# Reading antibody substitutions against a bacterial nucleotidyltransferase domain

The target is a bacterial polymerase beta nucleotidyltransferase domain-containing protein.

Target sequence: MTDLNKLIEELNSELKKLYPDYNGVYFHGSRLKEKAQDDSDYDLVFIFNREIDWRFEEEIWRIVYNYDLKYNIIIDARIYSTTKIKSPLTPFKESVLSKSKYYAA

Starting antibody Fv, with each chain numbered sequentially: VH: QVQLVQSGAEVKKPGSSVKVSCKASGGLGRKEGLGWVRQAPGQGLEWVGSVAVMFGIANYARKFQGRVTITADKSSNIAYMELTSLRFEDTAVYYCARVILYAGKGSSGRLLPTIDVWGQGTTVTVSS VL: QSALTQPPSASGSPGQSVTISCTGTYNNIGSYNSVSWYQQHAGKVPKLMIFEVSKRASGVPDRFSGSKSGNTASLTVSGLQAEDEADYYCSSKDNDTLNLVFGGGTKLTVL

A model of the two together, with the target as the first chain:
Amino acid sequence: MTDLNKLIEELNSELKKLYPDYNGVYFHGSRLKEKAQDDSDYDLVFIFNREIDWRFEEEIWRIVYNYDLKYNIIIDARIYSTTKIKSPLTPFKESVLSKSKYYAA
Amino acid sequence: QVQLVQSGAEVKKPGSSVKVSCKASGGLGRKEGLGWVRQAPGQGLEWVGSVAVMFGIANYARKFQGRVTITADKSSNIAYMELTSLRFEDTAVYYCARVILYAGKGSSGRLLPTIDVWGQGTTVTVSS
Amino acid sequence: QSALTQPPSASGSPGQSVTISCTGTYNNIGSYNSVSWYQQHAGKVPKLMIFEVSKRASGVPDRFSGSKSGNTASLTVSGLQAEDEADYYCSSKDNDTLNLVFGGGTKLTVL
């Protein structure tokens, strides 16, 4: 059985150790509201205080993949800087900022 | 449309090694990998292992643990399967396969590996 | 020996239905909705027919259907046609790993 809070606590702890500029993660999407069917992804939006490039995204995706394996789930991981999650706004970013649960690291 | 193209047939002596390559045209996402399935003459399908190409993380069937190494070059989307200490019973067609961990909308939120694309096969013959 | 057990052969006449069984354990078929079925014509590469127990792959006719009960999965081919003559293999996720296990295969003959 997957315990979402335990998963996120472990992820936050590991990311903070590796990256001092890690701020936290938004849990977004259908699984947040306990209306999810078994076939829904876990939508996680990770926030760092740095410029985000493809190489850094791959580092984060690799770490997250270990949690996919450990919990036997699929995490849809997206990575934004503290500034880029807020500007320029898109419908997705507005939804994340207004309708997600945030877990500060 | 992903196509899997494998290296050509190999004839090897017992005790030697073989390395088979597989290129995935059209790229692979982070939730996709390349796997290997073999079929000995007149026999069924047998899982060897796979690799998450983006991350270089491999998994091996217990039967092959210690004799097989599966690696990947993410920049070219090529996977390699190397089988060592070859025996006569390793004679088979070795298929490359795309392994989908998540097939998009309608799939479960769990890791349920599925082979959706097969390569043409590479015949490996172990003969003295 | 194969981790999943299939009958070595099955047969039916054109227009009939045939069901091929695939029996595993709790640790593969029982625990996971990960059963796939592959069709292999003589001399050809395998082709995905069914995945996640009952979902048809793209382009597969709806006369092919899959199900499971407990540790046993089933492939049913209704309205048999000559081109359905092939070998059929089941597979499943093995434990909490990314490894697969296969059945030994069933040769389907259309009489």

Every structure and outcome here is a model prediction, and none is an experimental measurement.

## Mutant 1

Our model suggests that heavy-chain Gly33Glu with Ser108Gly greatly hinders recognition of the target, compared with the starting design. Gly33, in CDR-H1, has no steady target contact, and Ser108, in CDR-H3, only grazes target Asp39. The mutant has no reliable pose, and these sparse contacts do not explain the loss. The starting design remains the current lead.

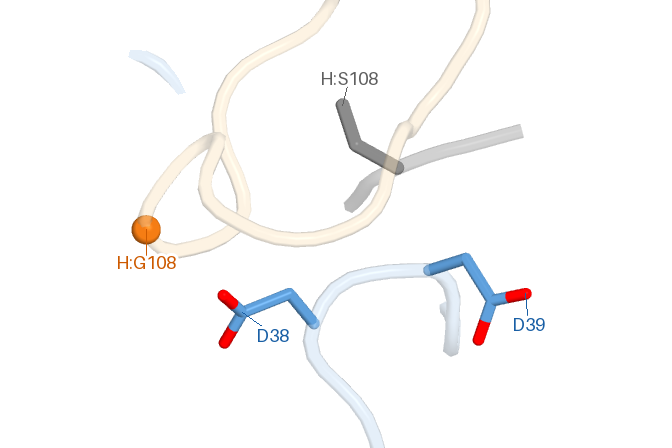
Heavy-chain Ser108Gly near target Asp38 and Asp39, with the old side chain gray, the new one orange and target residues blue. These views use one predicted model apiece and draw its polar contacts as dashes; a bond that most other predictions lack is treated as absent in the text.

## Mutant 2

The predicted effect of heavy-chain Arg30Tyr with Gly33Glu on binding is a reduction, so the current lead stays. Arg30, in CDR-H1, lies against target Trp61, forms a salt bridge with target Asp76 and hydrogen-bonds to the backbone of target Ala77. Tyrosine could still pack against a tryptophan but cannot form the salt bridge. With two substitutions and no dependable pose, we cannot say whether that matters.

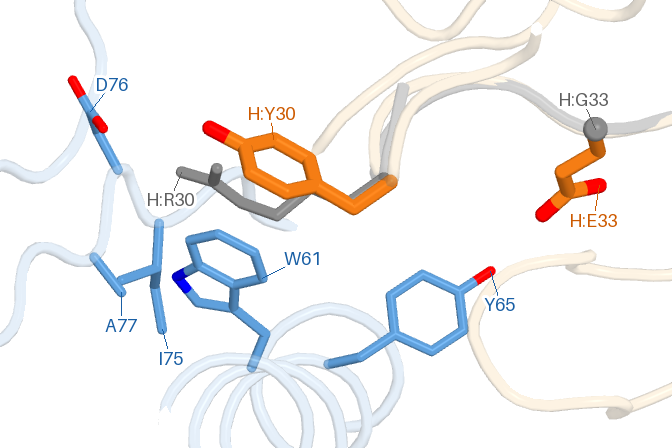
Heavy-chain Arg30Tyr and Gly33Glu with target Trp61, Tyr65, Asp76 and Ala77.

## Mutant 3

The heavy-chain Arg30His, Ala52Pro mutant is predicted to engage the target far less strongly than the current lead, and is dropped. Histidine is shorter than arginine and mostly uncharged. Ala52, in CDR-H2, rests against target Tyr65, and proline would restrict the backbone there. Either change could disturb the fit, but the model finds no convincing pose to show how.

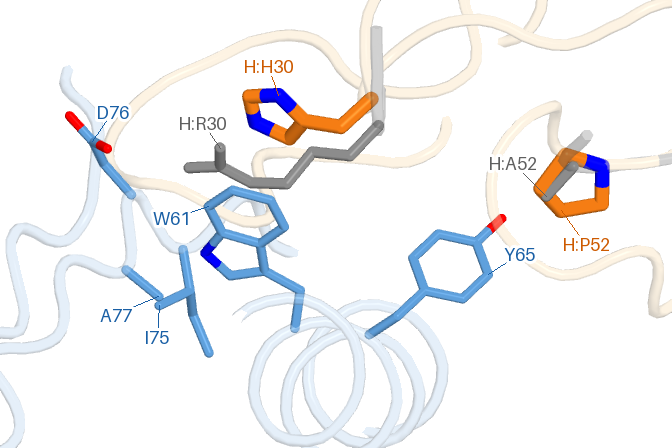
Heavy-chain Arg30His and Ala52Pro with target Trp61, Tyr65, Asp76 and Ala77.

## Mutant 4

Our model suggests that heavy-chain Phe55Ser, Tyr102Asp and Ser107His together severely hinder recognition, leaving the current lead in place. Phe55, in CDR-H2, packs against Trp61, Arg62 and Tyr65 on a target helix. In CDR-H3, Tyr102 only brushes target Ile74, and Ser107 target Asp39. No reliable pose emerges. Losing the ring is the natural suspect, since serine covers little surface, but this mutant does not isolate it.

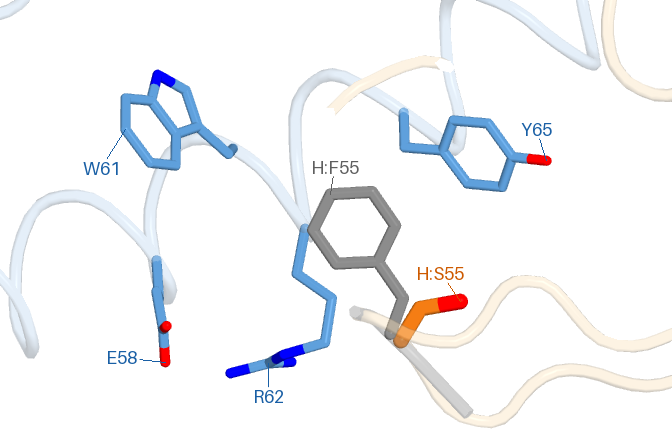
Heavy-chain Phe55Ser with target Glu58, Trp61, Arg62 and Tyr65.

## Mutant 5

For heavy-chain Phe55Lys with Leu101Trp, the expected effect on binding is a large reduction, and neither is kept. Phe55 and the CDR-H3 residue Leu101 both lean on target Tyr65. Lysine could bring a positive charge near target Arg62, while tryptophan needs more room than leucine. Both explanations are tentative because the mutant cannot be placed with confidence.

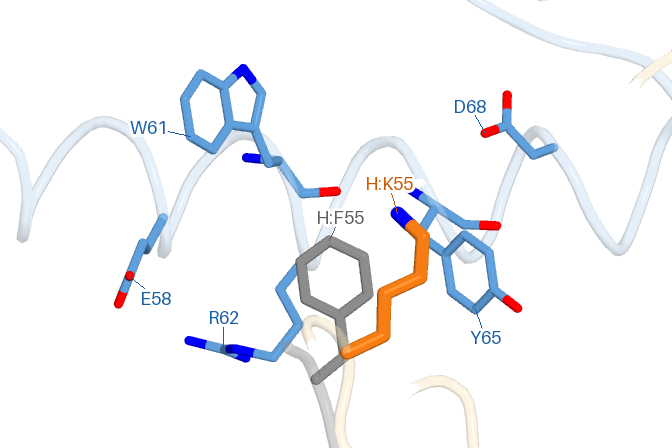
Heavy-chain Phe55Lys with target Glu58, Trp61, Arg62 and Tyr65.

## Mutant 6

With heavy-chain Phe55Leu alone, the antibody is predicted to engage the target far less strongly than the current lead. It has no dependable pose, and Phe55 stays. Leucine preserves hydrophobic character, so this single substitution is informative: the patch formed by target Trp61, Arg62 and Tyr65 probably needs the size and flat face of an aromatic ring.

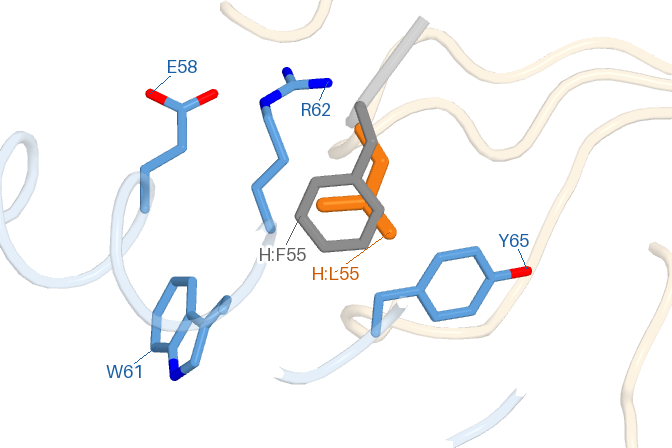
Heavy-chain Phe55Leu with target Glu58, Trp61, Arg62 and Tyr65.

## Mutant 7

Our model suggests that heavy-chain Gly33Glu by itself hinders recognition, so it is not adopted. Gly33 has no steady contact to lose, and the mutant gives no trustworthy pose, so contacts do not explain the result. We learn only that glutamate is unfavorable with the starting design's other residues around it.

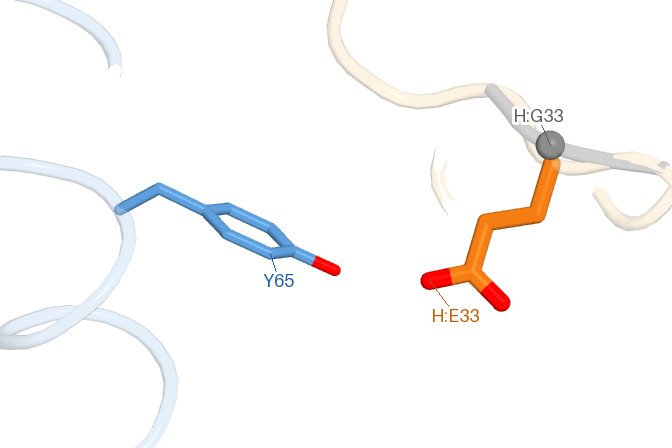
Heavy-chain Gly33Glu near target Tyr65.

## Mutant 8

The computed effect of heavy-chain Gly109Phe on binding is a steep reduction, and the current lead is unchanged. Gly109, in CDR-H3, makes a backbone-to-backbone hydrogen bond with Ile74 in a target loop. Such pairing brings two main chains close together. The mutant has no reliable pose, plausibly because a bulky side chain obstructs that approach or the loop needs glycine's flexibility.

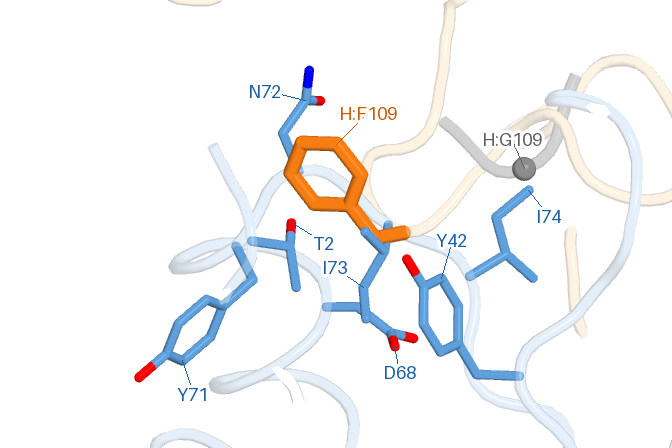
Heavy-chain Gly109Phe with target Tyr42, Asn72, Ile73 and Ile74.

## Mutant 9

The heavy-chain Lys31Arg, Gly33Glu mutant is predicted to engage the target more strongly than the current lead, and replaces it. Lys31, in CDR-H1, packs against target Ile74 and hydrogen-bonds to the backbone of target Ile75. Arg31 keeps that hydrogen bond and adds a salt bridge to target Asp68, while Glu33 gains a hydrogen bond to target Tyr65.

Arginine's broad guanidinium group can serve several partners at once, which may explain its fit. Since Gly33Glu alone is unfavorable, Arg31 evidently changes the balance. Without a Lys31Arg single mutant, we cannot tell whether Glu33 now helps or is merely tolerated.

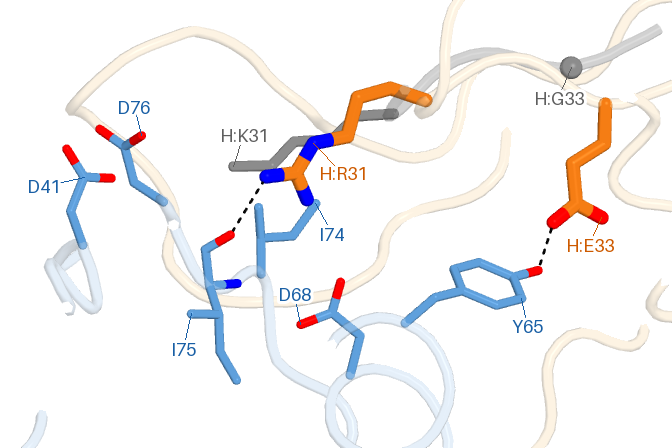
Heavy-chain Lys31Arg and Gly33Glu with target Tyr65, Asp68, Ile74 and Ile75.

## Mutant 10

Our model suggests that light-chain Tyr32Asp enhances recognition, and it joins the current lead. Tyr32, in CDR-L1, only grazes target Asn72, and Asp32 makes no steady contact. The gains lie elsewhere: light-chain Asn95 hydrogen-bonds to target Asn72, heavy-chain Ala103 packs against target Ile74, and heavy-chain Leu111 picks up target Ile73 while losing target Leu69. The benefit therefore looks indirect. Removing a large ring may let neighboring loops settle against the target.

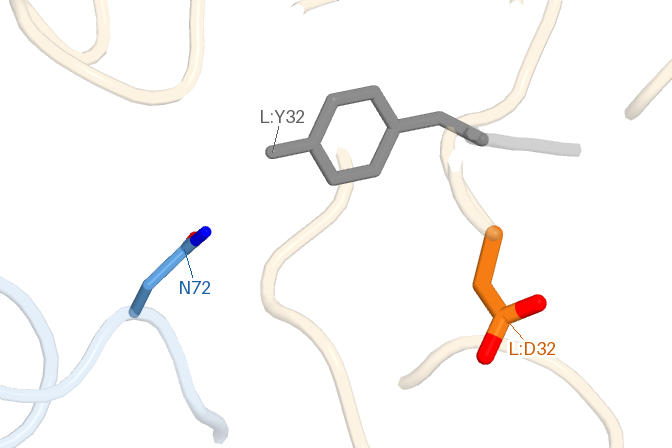
Light-chain Tyr32Asp near target Asn72.

## Mutant 11

Judged against the current lead, the predicted effect of heavy-chain Arg30Tyr with Thr114Val on binding is a large reduction, and both are discarded. Arg30 now packs against target Trp61 and hydrogen-bonds to the backbone of target Ile75. Thr114, in CDR-H3, has no steady target contact, though losing its hydroxyl could affect the loop's shape. Without a reliable pose, the cause remains unresolved.

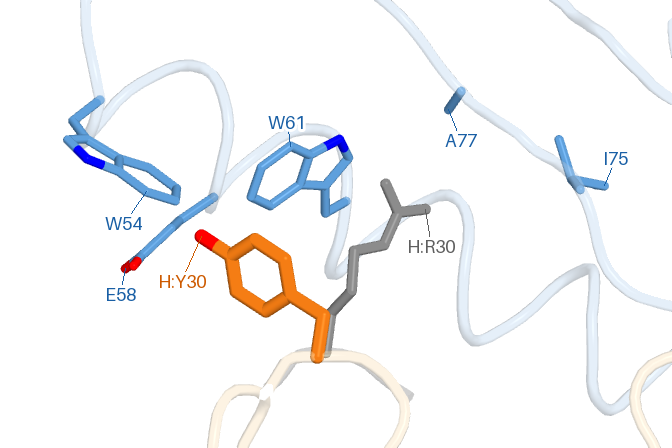
Heavy-chain Arg30Tyr with target Glu58, Trp61, Ile75 and Ala77.

## Mutant 12

The mutant carrying heavy-chain Phe55Met and Gly106Asn is expected to engage the target far less strongly than the current lead, which stands. Gly106, in CDR-H3, barely reaches target Asp38 and Asp39. Methionine, like leucine, is hydrophobic but offers no ring to target Trp61, Arg62 and Tyr65. The result fits an aromatic preference at position 55, although the pose is uncertain and Asn106 may contribute.

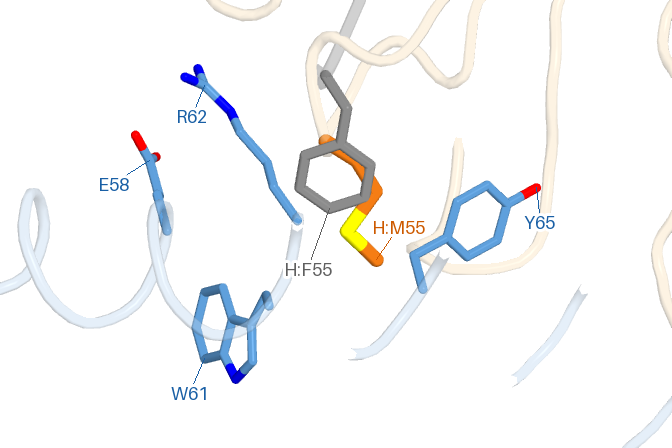
Heavy-chain Phe55Met with target Glu58, Trp61, Arg62 and Tyr65.

## Mutant 13

Our model suggests that heavy-chain Arg30Phe greatly hinders recognition, so the current lead is retained. Where Arg30 meets target Trp61 and the backbone of target Ile75, Phe30 packs against target Arg62, with the antibody in a different pose. Phenylalanine's side chain cannot hydrogen-bond, and a ring alone appears insufficient to hold the earlier arrangement in this background.

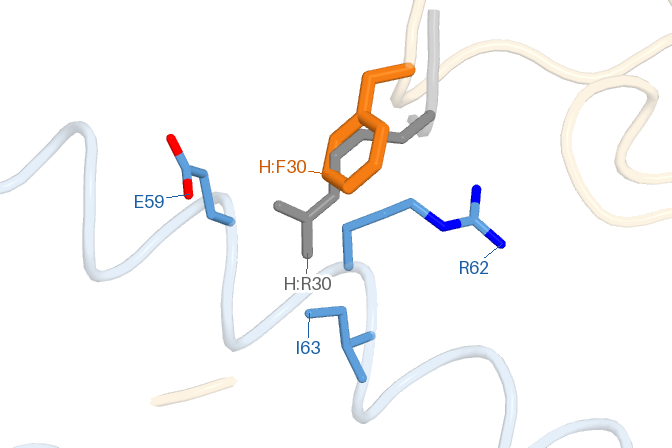
Heavy-chain Arg30Phe with target Glu59, Arg62 and Ile63.

## Mutant 14

The predicted effect of heavy-chain Arg30Tyr, Ser108Gly and Pro113Arg on binding is an improvement, and all three enter the current lead. Tyr30 keeps the packing against target Trp61 but gives up the hydrogen bond to target Ile75. Position 108 stays peripheral, brushing target Asp41 and Tyr42 instead of Tyr42 and Ile73. Position 113, in CDR-H3, has no steady contact before or after. Elsewhere, heavy-chain Leu101 regains its packing against target Tyr65.

Adding a glycine and removing a proline may let CDR-H3 seat differently, but no substitution can take sole credit. Arg30Tyr and Ser108Gly both appear in earlier losing mutants, so their value may depend on the residues around them.

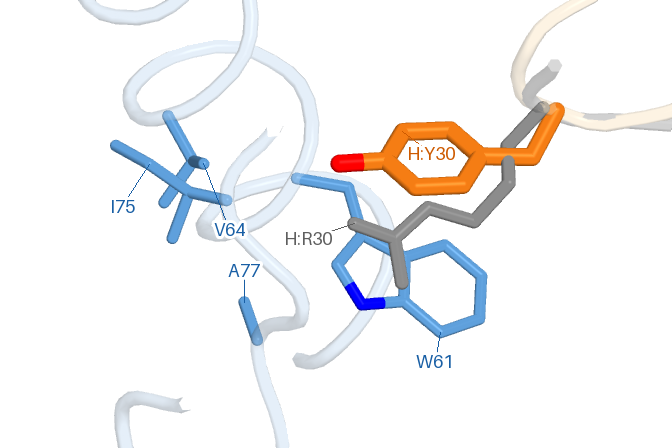
Heavy-chain Arg30Tyr with target Trp61, Val64, Ile75 and Ala77.

## Mutant 15

With heavy-chain Tyr30Asn, Ala103Met and Gly108His, the antibody is predicted to engage the target far less strongly than the current lead, and none is kept. Asparagine offers less surface than tyrosine to target Trp61. The other two substitutions enlarge small CDR-H3 residues: Ala103 against target Ile74, and Gly108 beside target Asp41 and Tyr42. Lost packing and crowding are both plausible, with no dependable pose to distinguish them.

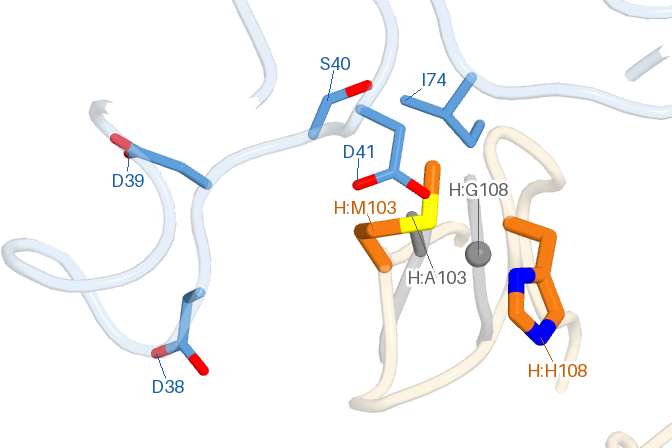
Heavy-chain Ala103Met and Gly108His with target Asp39, Asp41 and Ile74.

## Mutant 16

Our model suggests that heavy-chain Tyr30Thr with Gly109His severely hinders recognition, and the current lead holds. Threonine shrinks the side chain facing target Trp61. Gly109 now uses its backbone to hydrogen-bond with both target Asp41 and the main chain of target Ile74. The mutant cannot be placed reliably. The loss echoes Gly109Phe and fits a lack of room, though Thr30 may share responsibility.

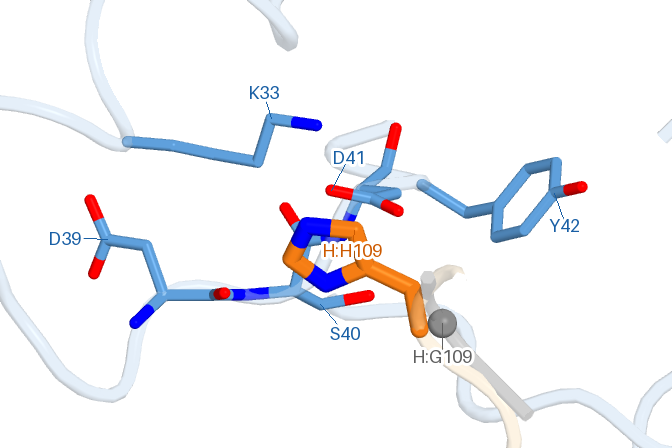
Heavy-chain Gly109His with target Asp39, Ser40, Asp41 and Tyr42.

## Mutant 17

The computed effect of heavy-chain Phe55Leu, Arg110Ile and Leu111Ile on binding is a large reduction, so they are rejected. In CDR-H3, Ile110 grazes target Asn72 and Ile73 just as Arg110 does. Ile111 keeps Leu111's packing against target Asp68, Asn72, Ile73 and Ile74, and its backbone hydrogen bond with Asn72.

Leu55 still touches target Arg62 and Tyr65 but loses Trp61. Heavy-chain Tyr30 gains packing and a hydrogen bond with target Glu58, heavy-chain Met54 loses that residue, and heavy-chain Lys74 comes near the like-charged target Arg62. Since Phe55Leu is also damaging alone, it is the likeliest cause, although the isoleucines are not tested separately.

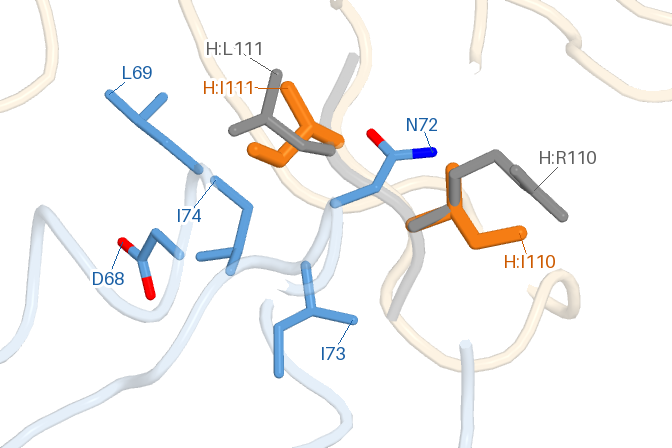
Heavy-chain Leu111Ile and Arg110Ile with target Asp68, Asn72, Ile73 and Ile74.

## The resulting design and what the target favors

Mutant 14 is the best design overall. It carries heavy-chain Arg30Tyr, Lys31Arg, Gly33Glu, Ser108Gly and Pro113Arg, plus light-chain Tyr32Asp. It is predicted to bind far better than the starting design, with moderate confidence in the modelled interface.

Final sequence: VH: QVQLVQSGAEVKKPGSSVKVSCKASGGLGYREELGWVRQAPGQGLEWVGSVAVMFGIANYARKFQGRVTITADKSSNIAYMELTSLRFEDTAVYYCARVILYAGKGSGGRLLRTIDVWGQGTTVTVSS VL: QSALTQPPSASGSPGQSVTISCTGTYNNIGSDNSVSWYQQHAGKVPKLMIFEVSKRASGVPDRFSGSKSGNTASLTVSGLQAEDEADYYCSSKDNDTLNLVFGGGTKLTVL

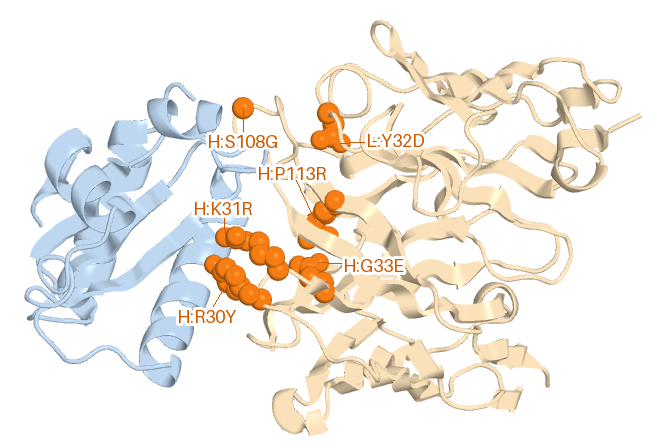
The final complex, with the target pale blue, the antibody pale orange and side chains that differ from the start as orange spheres.

On the target helix, the predictions favor phenylalanine at heavy-chain position 55, covering target Trp61, Arg62 and Tyr65. Heavy-chain Ala52, Ile57 and Leu101 add nonpolar packing around Tyr65. Heavy-chain position 30 suits a large side chain with a polar end against target Trp61: arginine, or tyrosine in the final background. The favored polar contacts are heavy-chain Arg31 with target Asp68 and the Ile75 backbone, heavy-chain Glu33 with target Tyr65 when Arg31 is present, and the framework residue heavy-chain Lys74 with target Glu58.

Along the target loop from Asn72 to Ile75, the predictions favor close backbone pairing through heavy-chain Gly109 and Leu111, with nonpolar packing from Leu111 and Ala103. Light-chain Lys93 and Asn95 hydrogen-bond to target Asn72, and light-chain Leu98 covers target Leu69 and Asn72. Nearby, aspartate is preferred to tyrosine at light-chain position 32.

The predictions argue against non-aromatic residues at heavy-chain position 55, bulk at 109, phenylalanine at 30, and glutamate at 33 without Arg31.